# Reading an antibody interface with an IDEAL domain

The starting design is an antibody Fv modelled against the helices of an IDEAL domain-containing protein from Bacilli. None of these binders has been made or tested, so all structures and binding effects are predictions.

Target sequence: MDKYYSYTDFLKAVSQQSTEHHAEKLLNEIYLDLFISRLQRMQRIEQLKLLIDTSLDQKNEQAFYSYTTELKELLETVS

Starting design: VH: QVQLQESGPGLVKPSQTLSLTCSFSGFSSPIDSVFWGWIRQPSGKGLEWLAYIFYFGLTSYNPSLKSRLTISKDTSKNQVSLKITSVTAADTAVYFCARSEDFTLAYWGQGTLVTVSS VL: DIQMTQSTSSLSASVGDRVTITCRASQRIHFNLAWYQQKPGKAVKLLIYWANNLQSGVPSRFSGSGSGTDYTLTISSLQQEDFATYFCQQFLGTRSTFGQGTKLEIK

Here is the predicted structure of the unmutated complex.
């Protein structure tokens, strides 16, 4: 069995361990970022529903337009 | 009634580890949208975000300092802590802790000055 | 990383003036923006959350607006106590970035 075959397997293992640990950490960071971003949007959507109801109660046309425009944008990113 | 108070060493020598603690009280809000953060401000400069710790224990760090930072929370002591390893003069700043509300930093401590000097 | 730029580092105005402070993000931040006030010797104070919501206890002369990458803080009638430095902050996702601040000087 030649040394090239065994040496190549060793280099793969070392490289995969190093890159797998780094890649795992990066993926966890990306997953957390996506999860928090989704929570942020969901919470804002619920707040916007309340603000829209208030703007209708107060007959505030400008606020109603602003909030419904924001809600539309956020709903497009979630659904 | 909501209070945050930073505690730190005041003076730290270069290459040492800076340890900061934030004690908090007066909170009763749901924890599902609450997180804690550390922010610093060098003299005459702007605010620099350092780290967050989320209610489920996951953490986020400023990428430019990430390898030197560790944030932790001890809910039994109502404390959030930050460690910064291998400090230099560039780490001299006022350090603030903060608590979120609706994903923004609604409550801030008064800050504690840390000077890194030989 | 999302960079936040406050192009004006200091601004002078008189009591009663309408003042506008601007902040630009390097990418869209979907209203994930807050405004803070810092006075010497006092804790940093949240003024505006989610770009356009007034924090409890903040005077109604303060307001926020903007979308996409461009956001503004407005003080409709400047008061003596509004002398301070104002920071914007993006909070999209798990990280944050502050603008460099705008110092408001009252004459």
């Amino acid at each position: 069995m030649d040394k090239y075959y065994s040496y190549t397997d060793f280099l793969k293992a070392v490289s995969q361990q190093s890159t797998e640990h780094h890649a795992e950490k990066l993926l966890n960071e990306i997953y957390l970022d996506l999860f928090i971003s989704r929570l942020q949007r969901m919470q804002r959507i619920e707040q916007l529903k309340l603000l829209i109801d208030t703007s209708l109660d107060q007959k505030n046309e400008q606020a109603f337009y602003s909030y419904t425009t924001e809600l539309k944008e956020l709903l497009e990113t979630v659904s | 009634q909501v209070q945050l108070q930073e505690s730190g060493p005041g003076l730290v020598k270069p290459s040492q580890t800076l340890s900061l603690t934030c004690s908090f009280s007066g909170f009763s809000s749901p924890i599902d949208s609450v997180f804690w953060g550390w922010i610093r401000q060098p003299s005459g400069k702007g605010l620099e975000w350092l780290a967050y710790i989320f209610y489920f224990g996951l953490t986020s760090y400023n990428p430019s300092l990430k390898s030197r930072l560790t944030i932790s929370k001890d809910t039994s002591k109502n404390q959030v802590s930050l460690k910064i390893t291998s400090v230099t003069a560039a780490d001299t700043a006022v350090y603030f802790c903060a608590r979120s509300e609706d994903f923004t930093l609604a409550y801030w401590g008064q800050g504690t000055l840390v000077t890194v000097s030989s | 990383d999302i960079q936040m730029t406050q192009s004006t580092s200091s601004l002078s105005a008189s009591v009663g003036d309408r003042v506008t402070i601007t902040c630009r993000a390097s990418q869209r931040i979907h209203f994930n923006l807050a405004w803070y006030q810092q006075k010497p010797g006092k804790a940093v104070k949240l003024l505006i959350y989610w770009a356009n919501n007034l924090q409890s206890g903040v005077p109604s002369r303060f307001s926020g607006s903007g979308s996409g990458t461009d956001y503004t803080l407005t003080i409709s009638s400047l008061q003596q106590e509004d002398f301070a430095t104002y920071f914007c902050q993006q909070f999209l996702g798990t990280r944050s970035t502050f603008g460099q601040g705008t110092k408001l000087e009252i004459k």

H: and L: mark the binder's heavy and light chains, each numbered sequentially. Target residues have no prefix.

H:F54, H:F56 and H:L58 cover a hydrophobic patch formed by L32, F35 and I36, while H:F103 lies against L39, Q40 and Q43. In CDR-L3, the backbones of L:F91 and L:G93 hydrogen-bond to Q40, and L:T94 holds D33. L:W50 rests on Q40 and R44, and CDR-L1 reaches E70, E73 and T77. This design is the current lead until a candidate improves on it.

## H:F56M, H:T59V and L:G93N

Q: How does a candidate with F to M at position H:56, T to V at H:59 and G to N at L:93 fare against the current lead?

A: It is predicted to fare worse. The edits alter a ring lying on L32 and F35, a threonine grazing L32 and a glycine bonded to Q40. The candidate cannot be placed reliably, so the cause stays open.

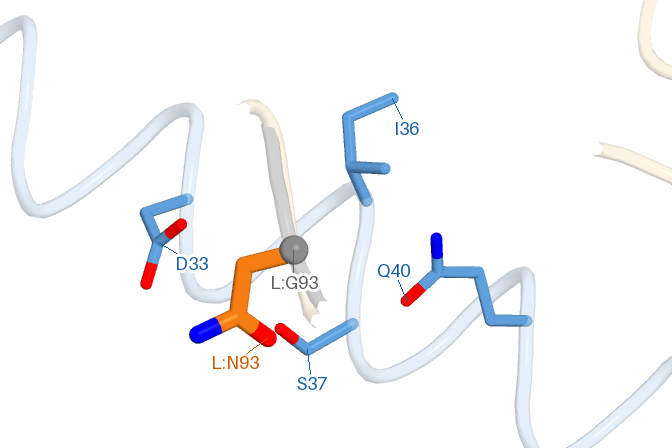
G to N at L:93, overlaid on the earlier pose, with the old residue gray, the new orange, and target D33, I36, S37 and Q40 blue. Throughout, dashed lines are the polar contacts of just the one model drawn; the text follows the consensus of the predictions, so the two can differ.

## H:D102Q, L:W50T and L:T94Y

Q: How would D to Q at position H:102, W to T at L:50 and T to Y at L:94 change the interaction?

A: They would greatly weaken predicted binding. No trustworthy pose emerges. Threonine may be too small to cover Q40 and R44 as tryptophan does, and tyrosine too bulky beside D33.

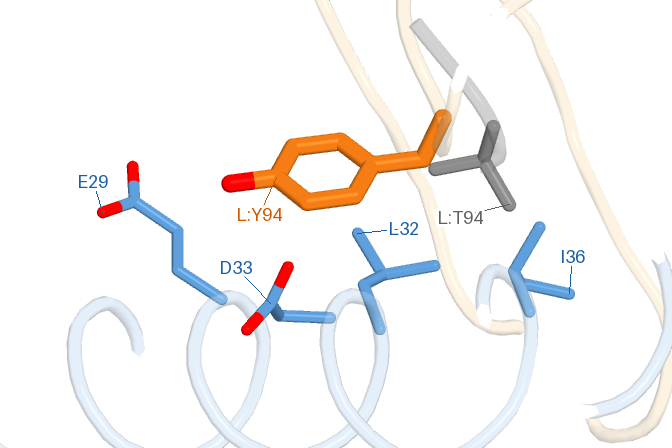
T to Y at L:94, near E29, L32, D33 and I36.

## H:F56N and L:H30P

Q: Will the target be bound less tightly after F to N at position H:56 and H to P at L:30?

A: No, about equally tightly in the model. H:N56 trades L32 and F35 for L11, bonding to its backbone. L:P30 gives up the E73 hydrogen bond and T77 packing, while L:N32 gains a bond to Q40. These changes may offset one another.

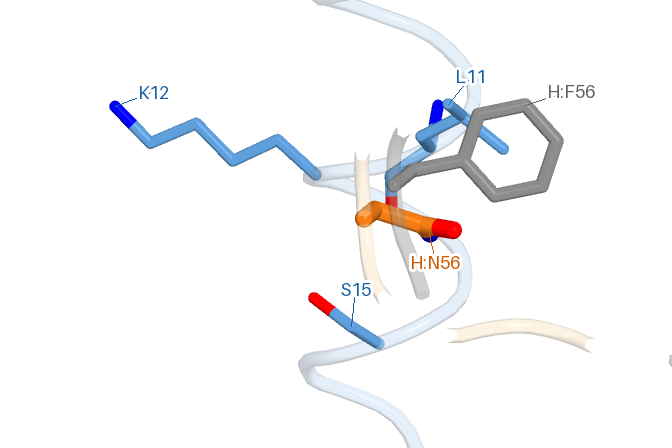
F to N at H:56, near L11, K12 and S15.

## H:D102Q

Q: How does D to Q at position H:102, alone, compare with the current lead?

A: It is predicted to fare about equally. Glutamine keeps the hydrogen bond to Q47 but loses Q43, and the salt bridge from H:K66 to E29 disappears. Neither lost contact seems essential.

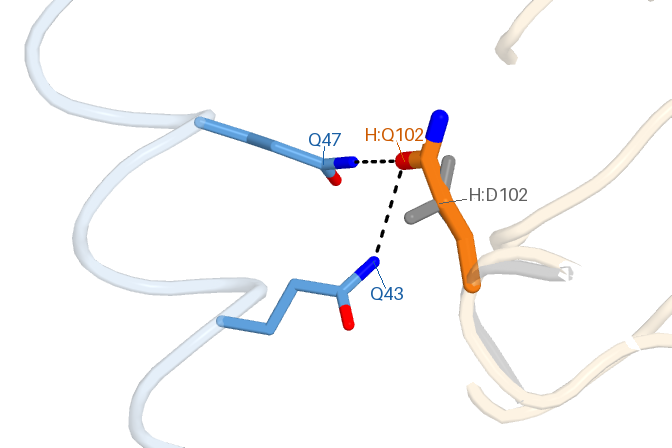
D to Q at H:102, with Q43 and Q47.

## L:F91L and L:G93D

Q: How would F to L at position L:91 and G to D at L:93 change the interaction?

A: They are expected to weaken it sharply. Both original residues bond to Q40 through their backbones, and the candidate has no dependable pose. Side chains influence backbone shape, so either edit might distort the loop.

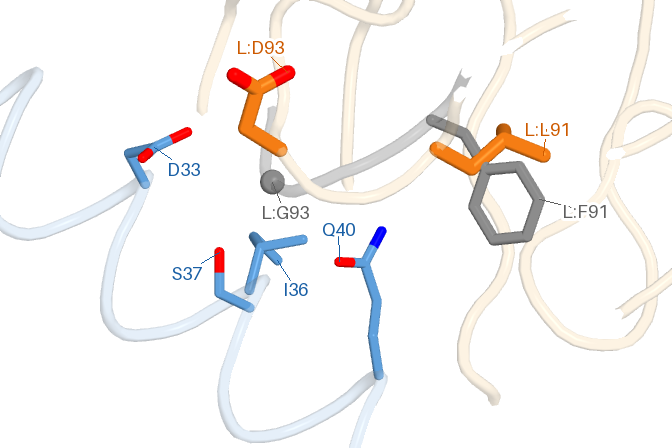
F to L at L:91 and G to D at L:93, overlaid on the earlier pose beside D33, S37 and Q40.

## H:L58T

Q: Will the target be bound less tightly after L to T at position H:58?

A: No, predicted binding is about the same. Leucine sits against L32, whereas the smaller, polar threonine only brushes V14 and L32. That packing appears to contribute little.

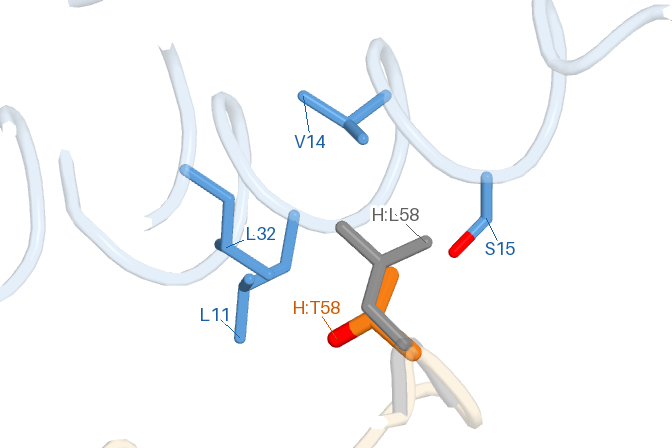
L to T at H:58, near L11, V14 and L32.

## H:S33H and H:F56L

Q: How does a candidate with S to H at position H:33 and F to L at H:56 fare?

A: It is computed to roughly match the current lead. H:H33 meets Y4, where serine only grazed Q43, and H:L56 lies against K12 instead of L32 and F35. The ring at H:56 again looks replaceable.

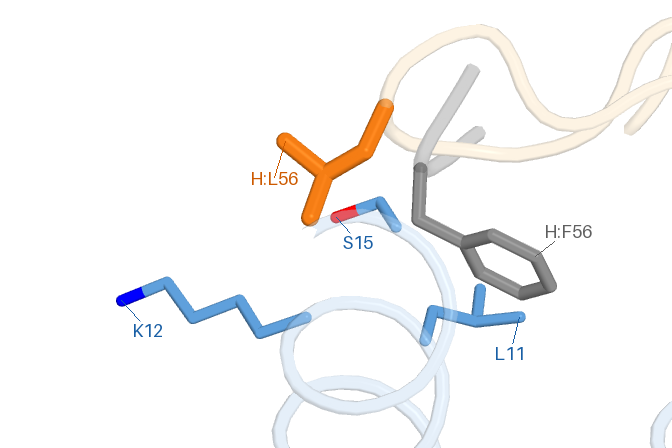
F to L at H:56, near L11, K12 and S15.

## H:F54V, H:D102N and H:F103H

Q: What would F to V at position H:54, D to N at H:102 and F to H at H:103 do to the interaction?

A: They would weaken it greatly, by prediction. One lost ring covered L32 and I36, the other L39, Q40 and Q43. Smaller or more polar replacements plausibly bury less hydrophobic surface, though no reliable pose shows this.

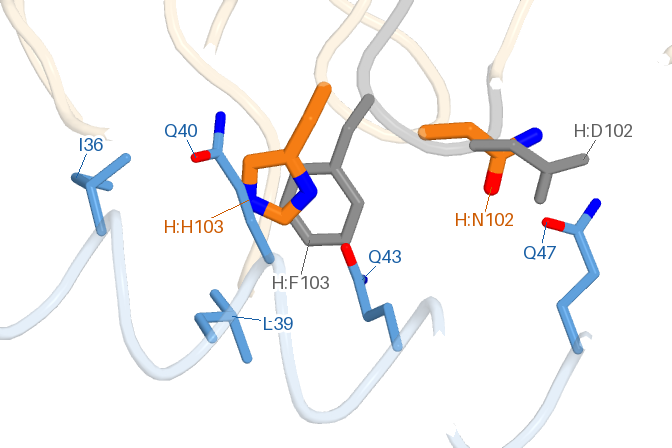
D to N at H:102 and F to H at H:103, near L39, Q40, Q43 and Q47.

## L:R28N and L:N32K

Q: Will binding loosen after R to N at position L:28 and N to K at L:32?

A: No, it is expected to stay about as tight. The salt bridges to E73 and E29 go, as does the bond from L:G93 to Q40. L:K32 now lies along Q40 and bonds to it, perhaps compensating.

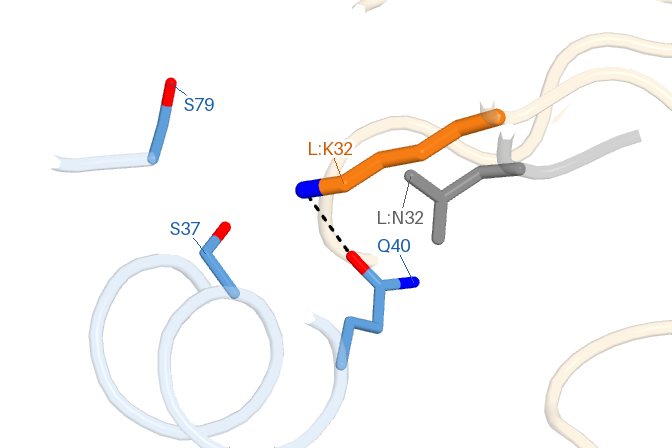
N to K at L:32, with S37, Q40 and S79.

## L:F31N and L:G93N

Q: How does a candidate with F to N at position L:31 and G to N at L:93 fare?

A: It fares worse in the prediction. L:N31 bonds to E70 but loses the packing on E73. L:N93 loses the backbone bond to Q40, and neighbouring L:T94 releases D33. New heavy-chain contacts with N28 and I36 apparently fail to compensate.

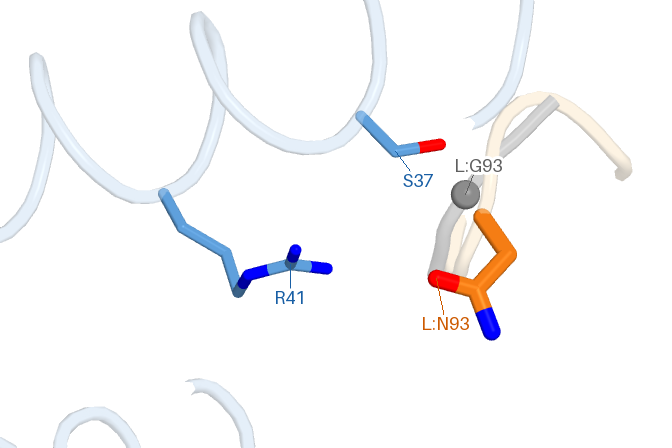
G to N at L:93, near S37 and R41.

## L:H30L

Q: How would H to L at position L:30 change the interaction?

A: It is predicted to strengthen it, and this candidate becomes the current lead. Leucine drops the E73 hydrogen bond but stays against T77, while H:L58 gains L11. A nonpolar side chain that reaches T77 seems to suit this site; proline lacked that contact and brought no gain.

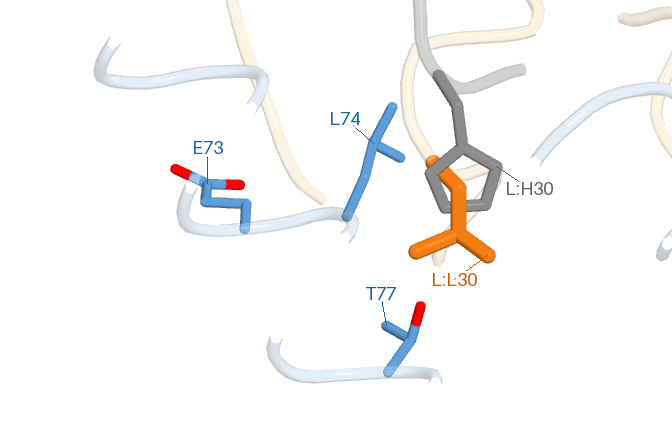
H to L at L:30, with E73, L74 and T77.

## H:D102Y and L:F31Y

Q: Will the target be bound less tightly after D to Y at position H:102 and F to Y at L:31?

A: No, more tightly in the model, and both edits carry forward. L:Y31 keeps the ring against E70 and E73 and adds a hydrogen bond to E73. H:Y102 loses the bonds to Q43 and Q47. The hydroxyl at L:31 is the likelier contributor, though neither edit is isolated.

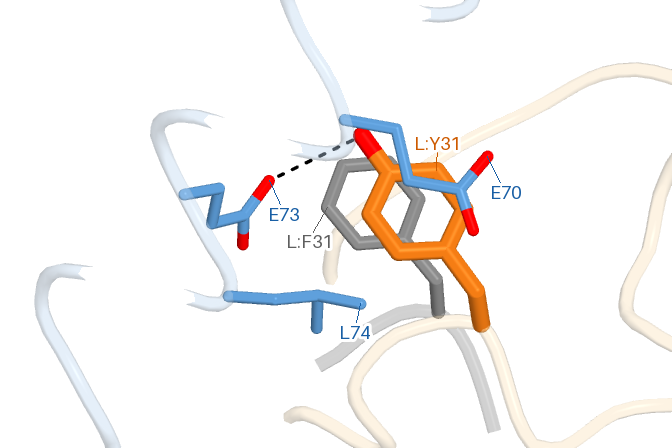
F to Y at L:31, with E70, E73 and L74.

## H:F103M and L:L92Y

Q: How does a candidate with F to M at position H:103 and L to Y at L:92 fare?

A: It is predicted to fare far worse than the current lead. Methionine keeps Q40 and Q43 but loses L39, and L:Y92 only grazes Q40. Lost hydrophobic packing or added bulk in CDR-L3 could be responsible.

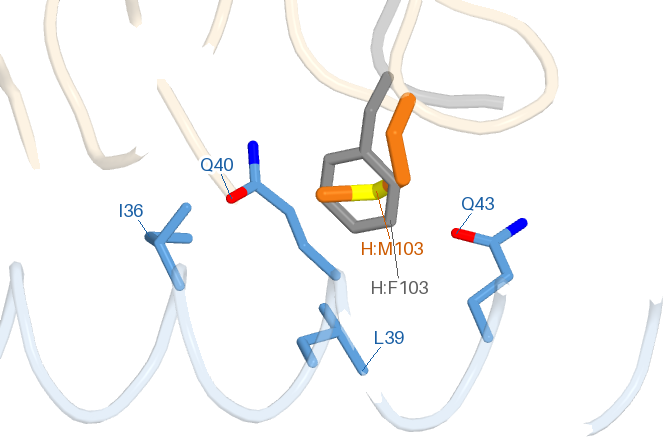
F to M at H:103, near I36, L39, Q40 and Q43.

## H:I31S, H:Y102D and L:N52S

Q: How would I to S at position H:31, Y to D at H:102 and N to S at L:52 change the interaction?

A: They would strengthen predicted binding, making this the current lead. The restored aspartate bonds to Q47, L:S52 gives up bonds to R44 and E70, and H:31 has no steady contact before or after. These contacts do not clearly explain the gain.

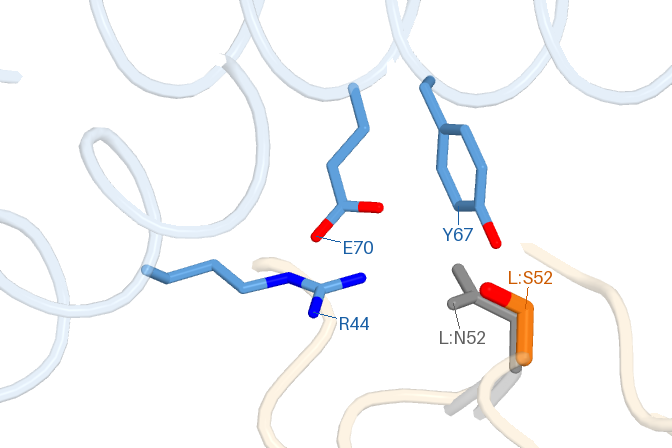
N to S at L:52, near R44, Y67 and E70.

## H:D32F

Q: Will the target be bound less tightly after D to F at position H:32?

A: No, about equally tightly by prediction, so the current lead stays. Aspartate merely skims L39, whereas phenylalanine nestles among Y7, F10, F35 and L39, and H:T59 gains bonds to Q17. Why these contacts bring no benefit is unclear.

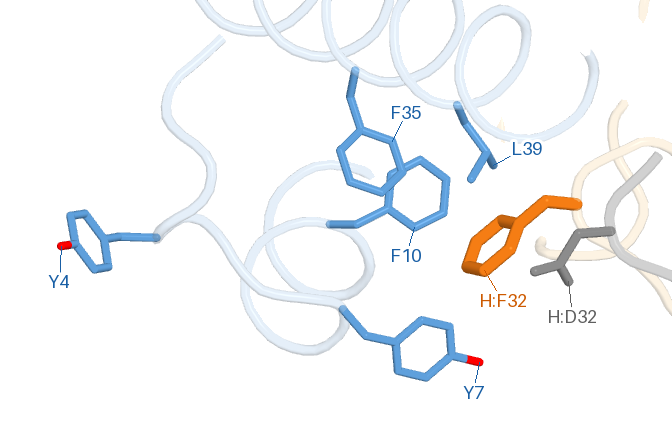
D to F at H:32, with Y7, F10, F35 and L39.

## L:N32D, L:L92A and L:G93R

Q: How does a candidate with N to D at position L:32, L to A at L:92 and G to R at L:93 fare?

A: Its predicted binding is far worse. All three original residues sit near Q40, with glycine bonding to it. Charge and bulk may disrupt this region, but the new pose is too uncertain to tell.

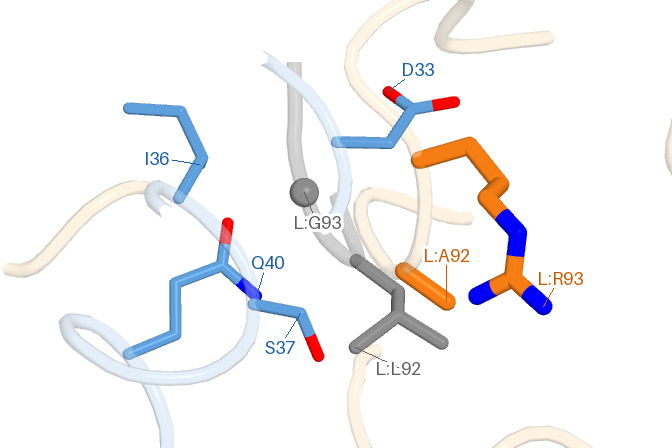
L to A at L:92 and G to R at L:93, near D33, S37 and Q40.

## L:T94S

Q: How would T to S at position L:94 change the interaction?

A: It likely wouldn't change predicted binding. Serine preserves the backbone and side-chain bonds to D33, and touches L32 instead of I36. The hydroxyl seems to matter more than threonine's methyl group.

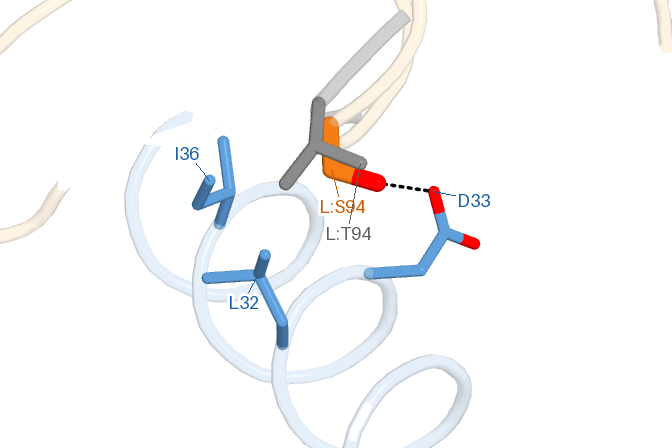
T to S at L:94, with L32, D33 and I36.

## L:W50Y and L:L92T

Q: Will the target be bound less tightly after W to Y at position L:50 and L to T at L:92?

A: Yes, less tightly in the model. Tyrosine keeps R44 but loses Q40, while L:92 remains a marginal contact and L:G93 gains a backbone bond to S37. The smaller ring is a plausible cause, though it is not tested alone.

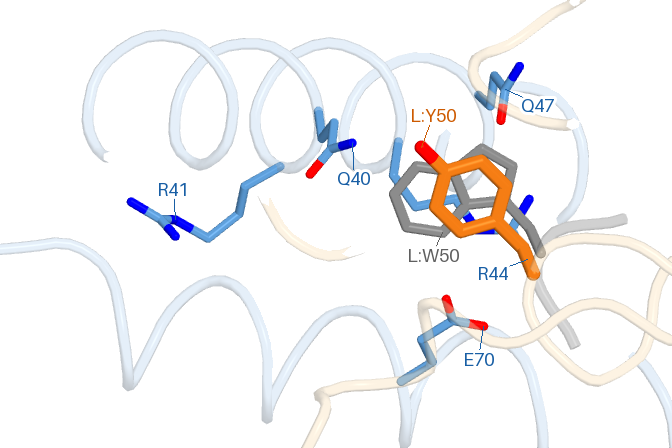
W to Y at L:50, near Q40, R41 and R44.

## The final design

The best design comes from the candidate with I to S at H:31 and N to S at L:52. It also carries H to L at L:30 and F to Y at L:31, with H:102 back to aspartate. Its predicted binding is far better than the starting design's, and its modelled interface is moderately confident.

Final design: VH: QVQLQESGPGLVKPSQTLSLTCSFSGFSSPSDSVFWGWIRQPSGKGLEWLAYIFYFGLTSYNPSLKSRLTISKDTSKNQVSLKITSVTAADTAVYFCARSEDFTLAYWGQGTLVTVSS VL: DIQMTQSTSSLSASVGDRVTITCRASQRILYNLAWYQQKPGKAVKLLIYWASNLQSGVPSRFSGSGSGTDYTLTISSLQQEDFATYFCQQFLGTRSTFGQGTKLEIK

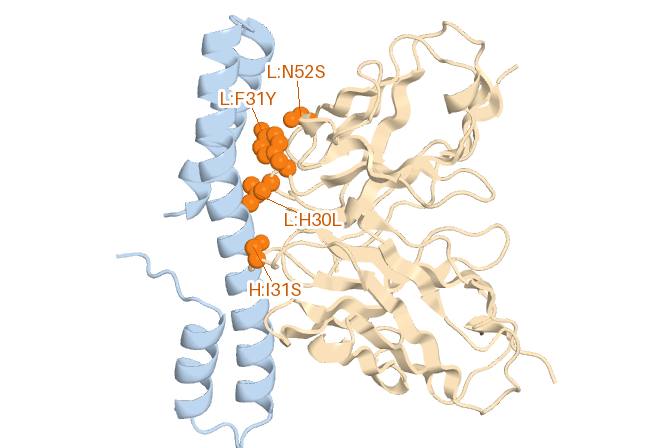
The final complex, with the target pale blue, the binder pale orange and side chains that differ from the start as orange spheres.

## What this target wants

The predictions favor large aromatic side chains along the central helix: H:F54 on I36, H:F103 across L39, Q40 and Q43, and L:W50 spanning Q40 and R44. In CDR-L3 they favor backbone bonds to Q40, glycine at L:93, and threonine or serine at L:94 for D33. Near E70 to T77, they prefer nonpolar leucine at L:30 and, probably, tyrosine at L:31.

H:56, H:58 and H:102 appear more tolerant, and extra hydrophobic contact at H:32 brings no predicted gain. The predictions discourage replacing the three central aromatics or giving L:93 a side chain. Every candidate that does so fares worse, although each also carries other edits.